# Minibinder interface with a Photobacterium gamma-glutamylcyclotransferase family protein

Target sequence: MELVFVYGTLRRGESNHALLQHAKCLGEAVVSSGYVLHDLGPYPGVIVDKHSQAPLHGEVYQVDSETFAALDRLEEYPTGYDRELVVTPYGAAWLYVYLHSVTHAPVISNGDWCRR

Starting binder sequence: SILEEFLDFLAREPGDPEEMYQRVRDFLRENAPRFTDSQLRKLIRAAADFLEKSPGEDPEAQRRAFAAALRAALQ

Here is the predicted structure of the unmutated complex.
Amino acid sequence: MELVFVYGTLRRGESNHALLQHAKCLGEAVVSSGYVLHDLGPYPGVIVDKHSQAPLHGEVYQVDSETFAALDRLEEYPTGYDRELVVTPYGAAWLYVYLHSVTHAPVISNGDWCRR
Amino acid sequence: SILEEFLDFLAREPGDPEEMYQRVRDFLRENAPRFTDSQLRKLIRAAADFLEKSPGEDPEAQRRAFAAALRAALQ
């Protein structure tokens, strides 16, 4: 079992949430620094920025190996998104980071895809 | 198809790279259920990749090439 921090279309009420339909939701979390959330249109992307103080809002799920593989397929890991561990109140969780250009993609300044 | 109609619009509608990219974002956001996640990702990446390259000298030719790059991304 692994923990995954989701901030986009995998969140409750979002288009890809069904991939987590059998995963236990541990709760909401905010990653307080190190990332910037961008609006790619139908889905978001997070870029690593060690100087960012912007919040990143998300949800933490406990996933089995089958569910984790489905998330990797959705995110096209490791070429579409990479992943790295972040500290959450529920433990270390995997966060998907976008690997392509965000030059023209607006920043979601409040860090919350669901309230954008 | 709705995609071909959109690509025809992109090829004809004047705009700078920022406006061209925003049109793609908006179209895909509004029409997301008509596409697979893979198609959405391919189109967004193709749009960004095209616009990162130096533009050519002819804006009309650039707009047609942009539309062509997006069409090619789904082949």

The site on this gamma-glutamylcyclotransferase family protein included a stretch from Asp39 to Tyr43, a patch from Leu74 to Glu76 with nearby Asn16, and a loop from His100 to Pro106. The 75-residue binder met it with helices 2 and 3. All structures and effects on binding were computed rather than measured.

Below, residues belong to the binder unless marked as the target's. Each mutant was made from, and compared with, the current lead, initially the starting design.

## Contacts along helices 2 and 3

Mutant 1, Arg25Tyr with Ile44Val, was far less likely to bind, by the model. Tyr25 kept the arginine's packing but replaced its salt bridge to target Asp39 with a hydrogen bond. The shorter Val44 no longer reached target Leu40, and Glu18 lost its hydrogen bond to target His104.

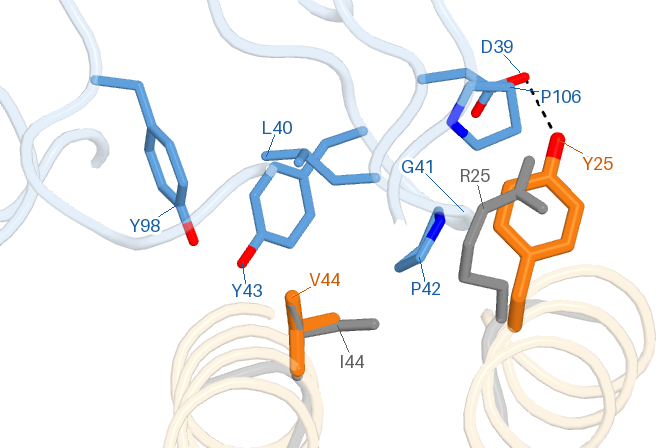
Arg25Tyr and Ile44Val near target Asp39 to Tyr43, with old side chains gray, new ones orange and target residues blue. Each close-up shows one of several predicted models, with close polar atoms joined by dashes; only those that persist from model to model count as bonds in the text.

Glu18Arg and Ala48Lys in mutant 2 sent computed binding sharply down. Glu18 had hydrogen-bonded to target His104, while Ala48 had grazed target Ser101. The long, positive replacements may have fitted poorly against this loop, but no reliable pose emerged to show it.

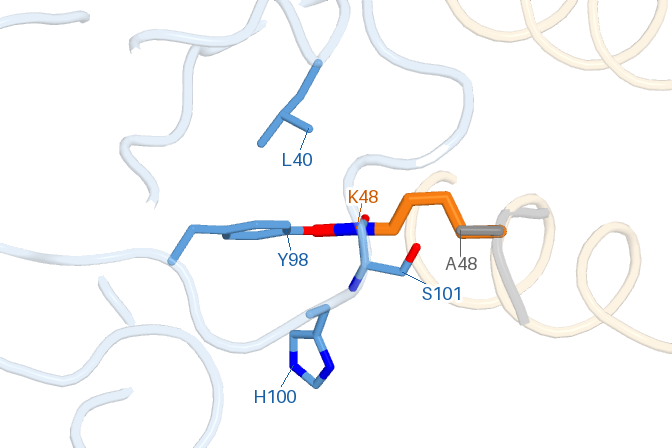
Ala48Lys beside target Tyr98, His100 and Ser101.

Mutant 3 combined Glu18His, Leu28Gly, Gly56Ile and Ala72Glu, and the modelled interaction got stronger. His18 kept the hydrogen bond to target His104 and added packing against it, a plausible gain from its flat ring. Gly28 gave up most contact with target Pro42, and positions 56 and 72 had no steady target contact. Arg29 also lost its salt bridge to target Asp39. No substitution could be credited alone, and all four entered the current lead.

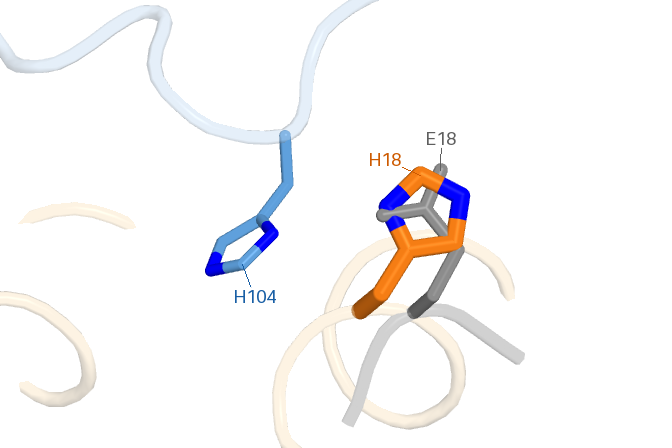
Glu18His beside target His104.

Together, Arg29Met, Leu40Phe and Arg41Gln (mutant 4) were predicted to be strongly deleterious. Arg29 and Leu40 had rested on target Gly41 and Pro42, respectively. Arg41 had packed on target Tyr43, hydrogen-bonded to the target Leu74 backbone and paired with target Glu75. A neutral glutamine could not replace that charge, although the new pose was too uncertain to interpret.

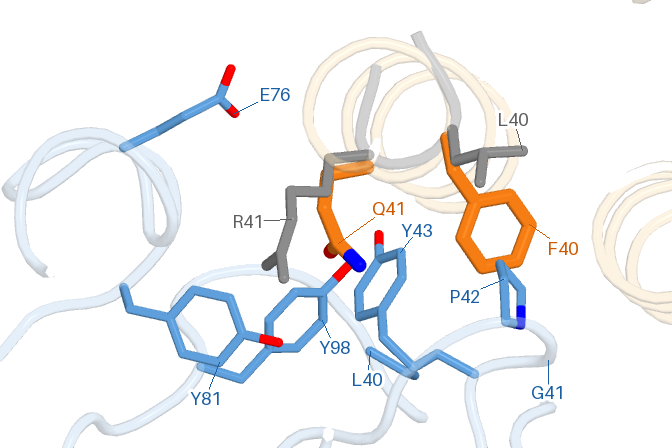
Arg41Gln and Leu40Phe, overlaid on the earlier design's pose, near target Pro42, Tyr43 and Glu76.

## The acidic residues and the His100 loop

With Arg25Gln, Arg45His, Asp49Glu and Glu52Gln, mutant 5 had a much weaker modelled interaction. The arginines' salt bridges to target Asp39 and Glu76 disappeared, as did Glu52's hydrogen bonds to target Ser101 and Thr103. His45 and Glu49 hydrogen-bonded to target His100, and Arg29 regained target Asp39, but these apparently did not compensate.

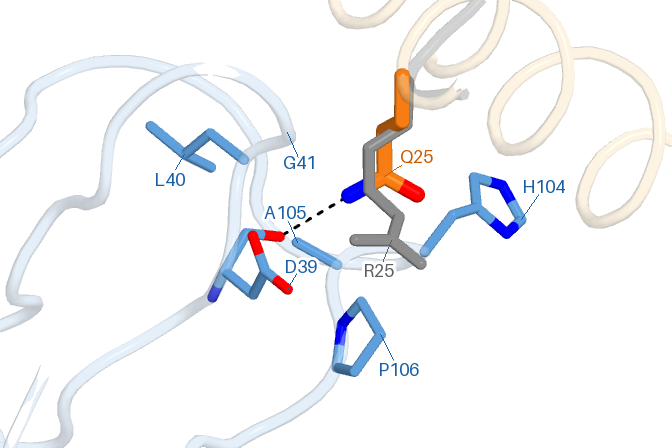
Arg25Gln near target Asp39, Leu40, Gly41 and Pro106.

Mutant 6 carried Leu40Ile and Arg45Leu, a pair computed to be highly unfavorable. Ile40 added packing on target Tyr43, and Leu45 still lay against target His100. However, leucine could not pair with target Glu76, which suggested that position 45 supplied useful charge as well as bulk.

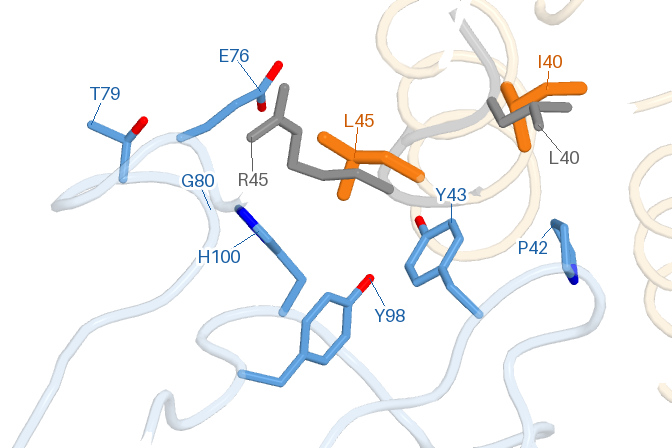
Arg45Leu and Leu40Ile near target Pro42, Tyr43, Glu76 and His100.

Computed binding went down for mutant 7, comprising Ile44Thr, Arg45Asn, Ala48Glu and Glu52Lys. Glu48 made extensive hydrogen bonds along the target's Ser101 to His104 segment, while Thr44 and Asn45 bonded to target Tyr43 and Tyr98, respectively. In exchange, the binder lost Ile44's hydrophobic packing, Arg45's salt bridge and Glu52's hydrogen bonds. New polar contacts seemed an inadequate trade, perhaps because polar groups must shed water to form them.

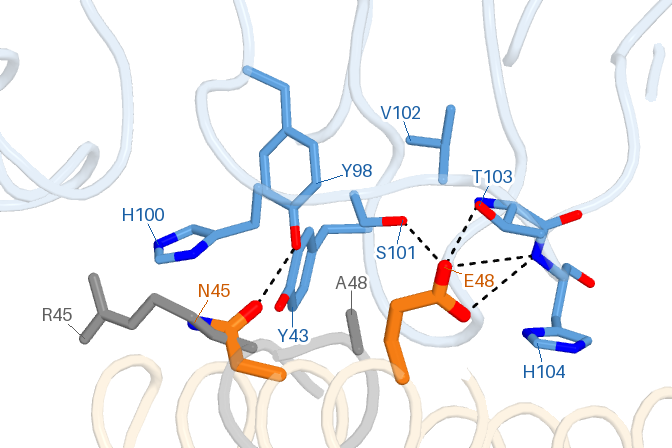
Ala48Glu and Arg45Asn near target Tyr98 and His100 to His104.

## The surface around target Pro42 and Tyr43

Arg41Leu plus Ile44Trp made mutant 8 much less likely to bind, by the model. It could not be placed with confidence. Leucine removed the charge that had faced target Glu75, and tryptophan may have been too large for the spot where Ile44 had met target Pro42 and Tyr43.

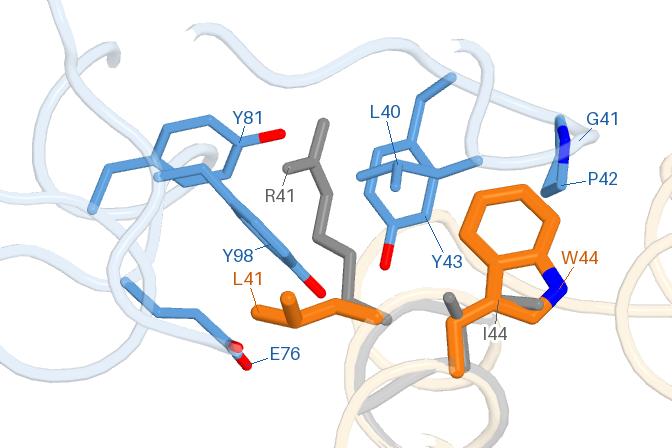
Arg41Leu and Ile44Trp, overlaid on the earlier design's pose, near target Pro42, Tyr43 and Glu76.

In mutant 9, Arg25Lys and Ala48Leu weakened the modelled interaction greatly. The contacts offered little explanation: Lys25 preserved the packing and the salt bridge to target Asp39, and Leu48 added contact with target Tyr98. Arg29 regained target Asp39 but approached the like-charged target Arg116. That repulsion, loss of arginine's broad charged group or crowding at position 48 might have contributed.

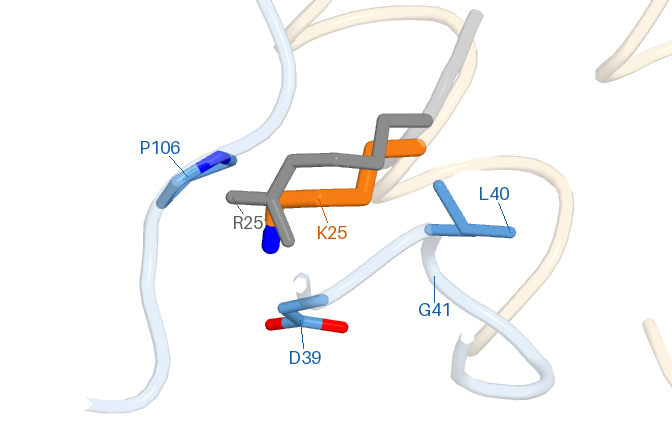
Arg25Lys beside target Asp39, Leu40, Gly41 and Pro106.

Mutant 10 introduced Tyr21Ser, Arg25Trp, Gly28Asp and Glu52His, and computed binding fell steeply. No dependable pose was found. The substitutions removed the ring that had covered target His104 and Ala105, the charge paired with target Asp39 and the carboxylate at target Ser101. They also put a charge near nonpolar target Pro42.

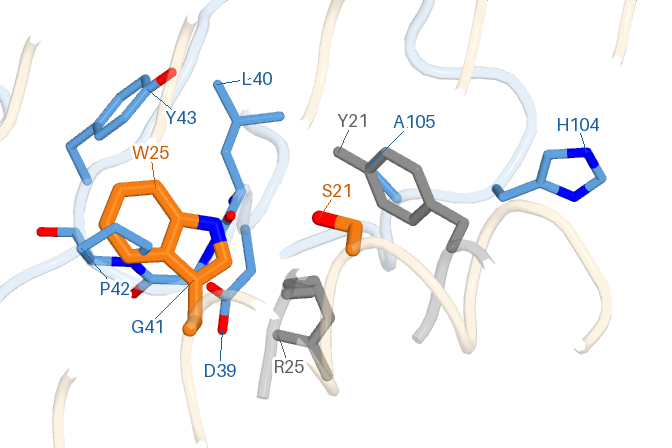
Arg25Trp and Tyr21Ser, overlaid on the earlier design's pose, near target Asp39, His104 and Ala105.

## The rim of the interface

Asp37Asn with Gln62Leu, mutant 11, was predicted to be beneficial. Asn37 hydrogen-bonded to target Asn16 and packed on target Leu74 just as aspartate had, and position 62 made no steady target contact. The contacts therefore did not explain the gain, though a neutral amide might have suited the neighborhood of acidic target Glu75 and Glu76. Both substitutions joined the current lead.

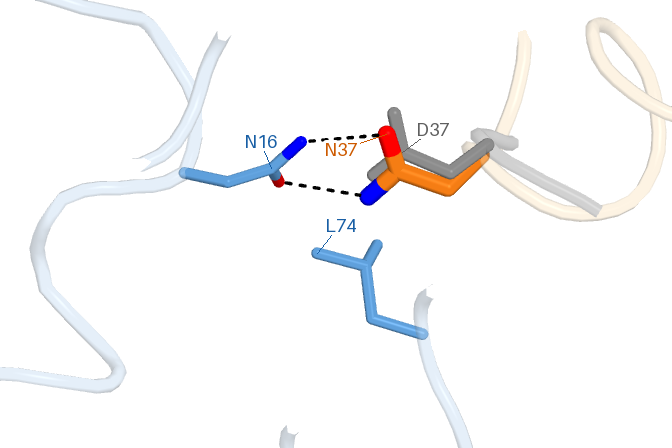
Asp37Asn beside target Asn16 and Leu74.

For mutant 12, the combination of Gly28Phe, Arg29Lys, Ser38Ala and Ala48Leu was computed to be very unfavorable. Phe28 restored packing on target Pro42, and Lys29 paired with target Asp39 but lay near positive target Arg116. Ala38 lost a faint contact with target Glu76, while Leu48 gained no new partner. Arg41 lost its hydrogen bond to the target Leu74 backbone, possibly because added bulk shifted the helices.

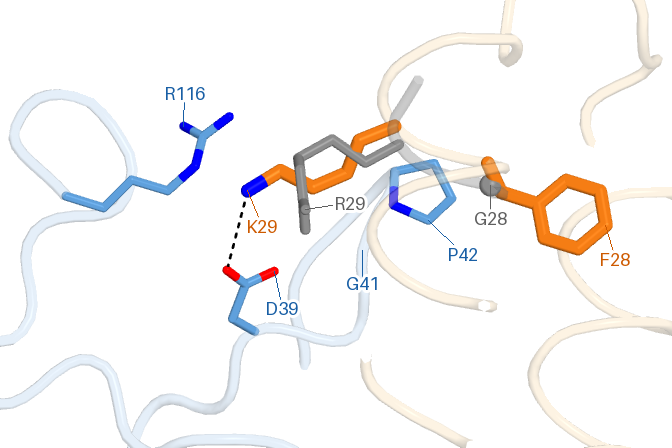
Arg29Lys and Gly28Phe near target Asp39, Gly41, Pro42 and Arg116.

Mutant 13, with Asp26Glu, Asp49Ser and Ala69Thr, was more likely to bind, by the model. None of the new side chains touched the target steadily. Asp49's marginal contact with target His100 vanished and Arg45 gained a hydrogen bond there, so removing the nearby acid may have freed the arginine. Ala48's packing on target Ser101 and Glu52's bond to target Thr103 were lost. This mutant became the current lead.

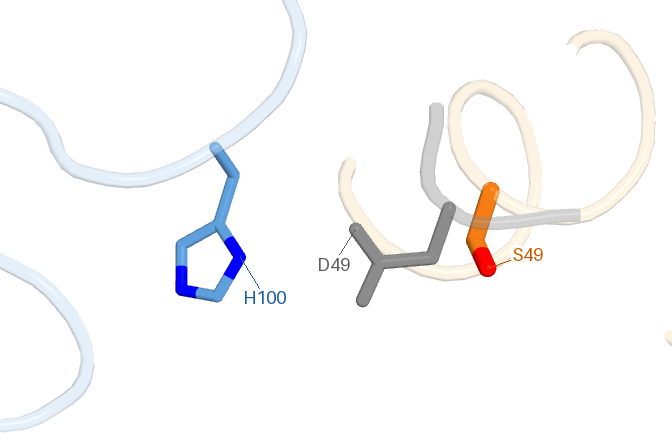
Asp49Ser near target His100.

## The central faces of the two helices

Computed binding dropped a long way with His18Glu, Arg25Pro, Arg34Asp and Thr69Ala in mutant 14. Pro25 only brushed the target and lacked the salt bridge to target Asp39; proline also tends to distort helices. Glu18 kept the hydrogen bond to target His104 but not the packing. Positions 34 and 69 remained without steady contacts.

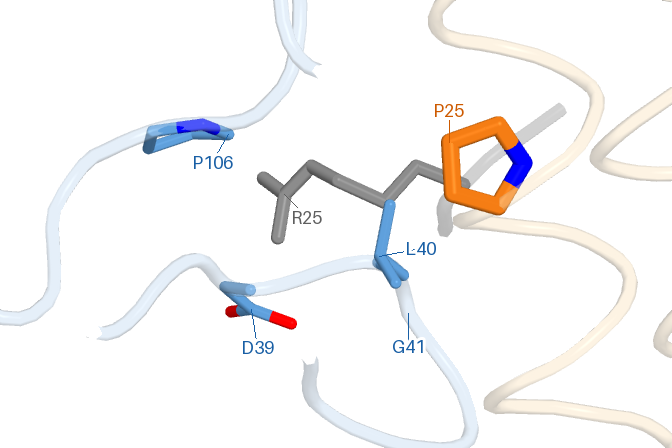
Arg25Pro near target Asp39, Leu40, Gly41 and Pro106.

Leu40Ile and Arg41Pro (mutant 15) were predicted to be severely deleterious. Ile40 still met target Pro42 and Pro41 still met target Tyr43, but the arginine's bonds to target Leu74 and Glu75 were gone. Asn37 also lost its contacts, consistent with a disturbance at the start of helix 3.

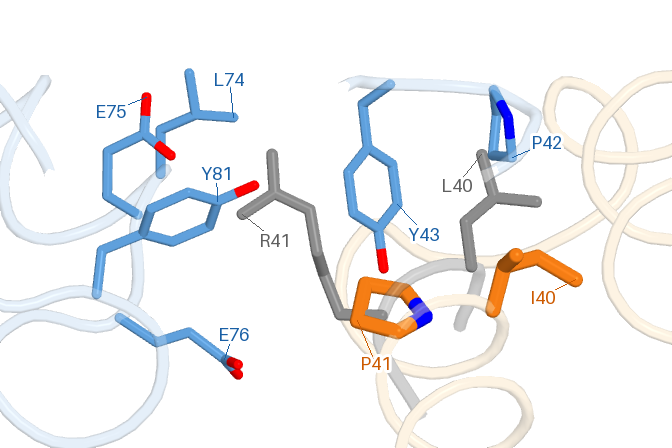
Arg41Pro and Leu40Ile near target Pro42, Tyr43 and Leu74 to Glu76.

The modelled interaction became far weaker in mutant 16, which contained Tyr21His, Arg25Trp and Ala48Ser. The smaller His21 ring no longer reached target Ala105. Trp25 retained the packing and bonded to the target Asp39 backbone, but offered no charge. Ser48 stayed marginal, while His18's packing and Gln22's hydrogen bond at target His104 were lost.

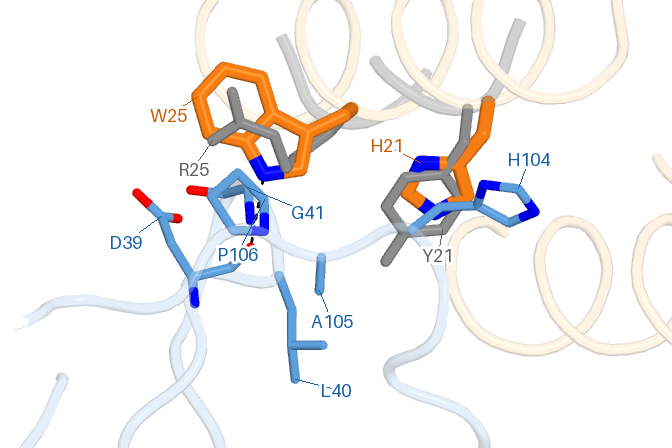
Arg25Trp and Tyr21His near target Asp39, His104 and Ala105.

Mutant 17 brought together Tyr21Met, Arg25Ile, Ala32Leu and Ala48Ser and was far less likely to bind, by the model. Met21 lost target Ala105, and Ile25 lost target Asp39 and Pro106. Leu32 still only skimmed target Pro42. Ser48 gained a hydrogen bond to the target Ser101 backbone, but Asn37 lost its contacts and Ile44 left target Pro42, suggesting a poorer overall fit.

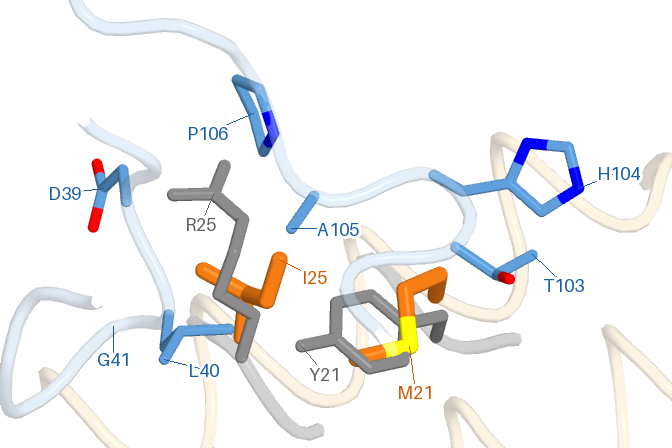
Arg25Ile and Tyr21Met near target Asp39 and His104 to Pro106.

Asn37Asp and Ala48Val, in mutant 18, were computed to be strongly unfavorable. Asp37 kept the same partners and Val48 packed on target Ser101, so contacts alone did not account for the drop. The result agreed with mutant 11 in suggesting a preference for neutral Asn37, but valine, a branched residue less suited to helices, could also have been responsible.

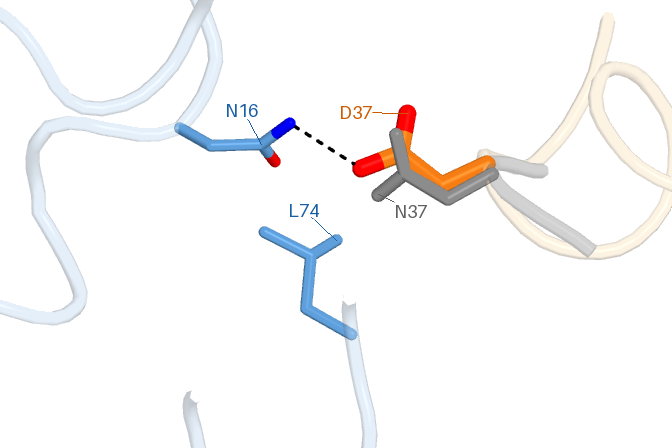
Asn37Asp beside target Asn16 and Leu74.

## The resulting design

Mutant 13 was the best overall, with a confidently modelled interface and far better predicted binding than the start. It carried Glu18His, Asp26Glu, Leu28Gly, Asp37Asn, Asp49Ser, Gly56Ile, Gln62Leu, Ala69Thr and Ala72Glu.

Final binder sequence: SILEEFLDFLAREPGDPHEMYQRVREFGRENAPRFTNSQLRKLIRAAASFLEKSPIEDPEALRRAFAATLREALQ

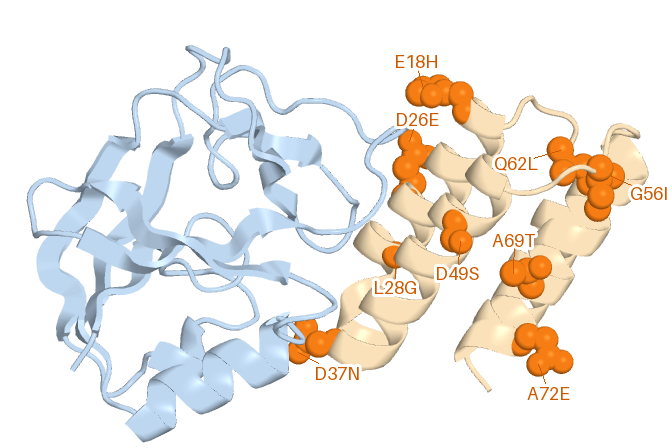
The whole final complex, with the target pale blue, the binder pale orange and side chains that differ from the start as orange spheres.

## What the target wanted from a binder

Because substitutions always came in groups, these preferences were inferences. The predictions favored arginines at positions 25, 41 and 45, paired with target Asp39, Glu75 and Glu76, respectively, and packed against the neighboring surface. They favored hydrophobic Leu40 and Ile44 over target Pro42 and Tyr43. Around target His104, they favored the rings of His18 and Tyr21, with Gln22 bonding to the backbone. At the rim, neutral Asn37 and small Ala48 and Ser49 belonged to the best combination.

The predictions argued against replacing those three arginines, even with lysine at position 25, and against putting proline in the contacting helices. Every mutant that enlarged Ala48 or replaced Tyr21 or Ile44 also had lower computed binding, even when it gained new hydrogen bonds or packing.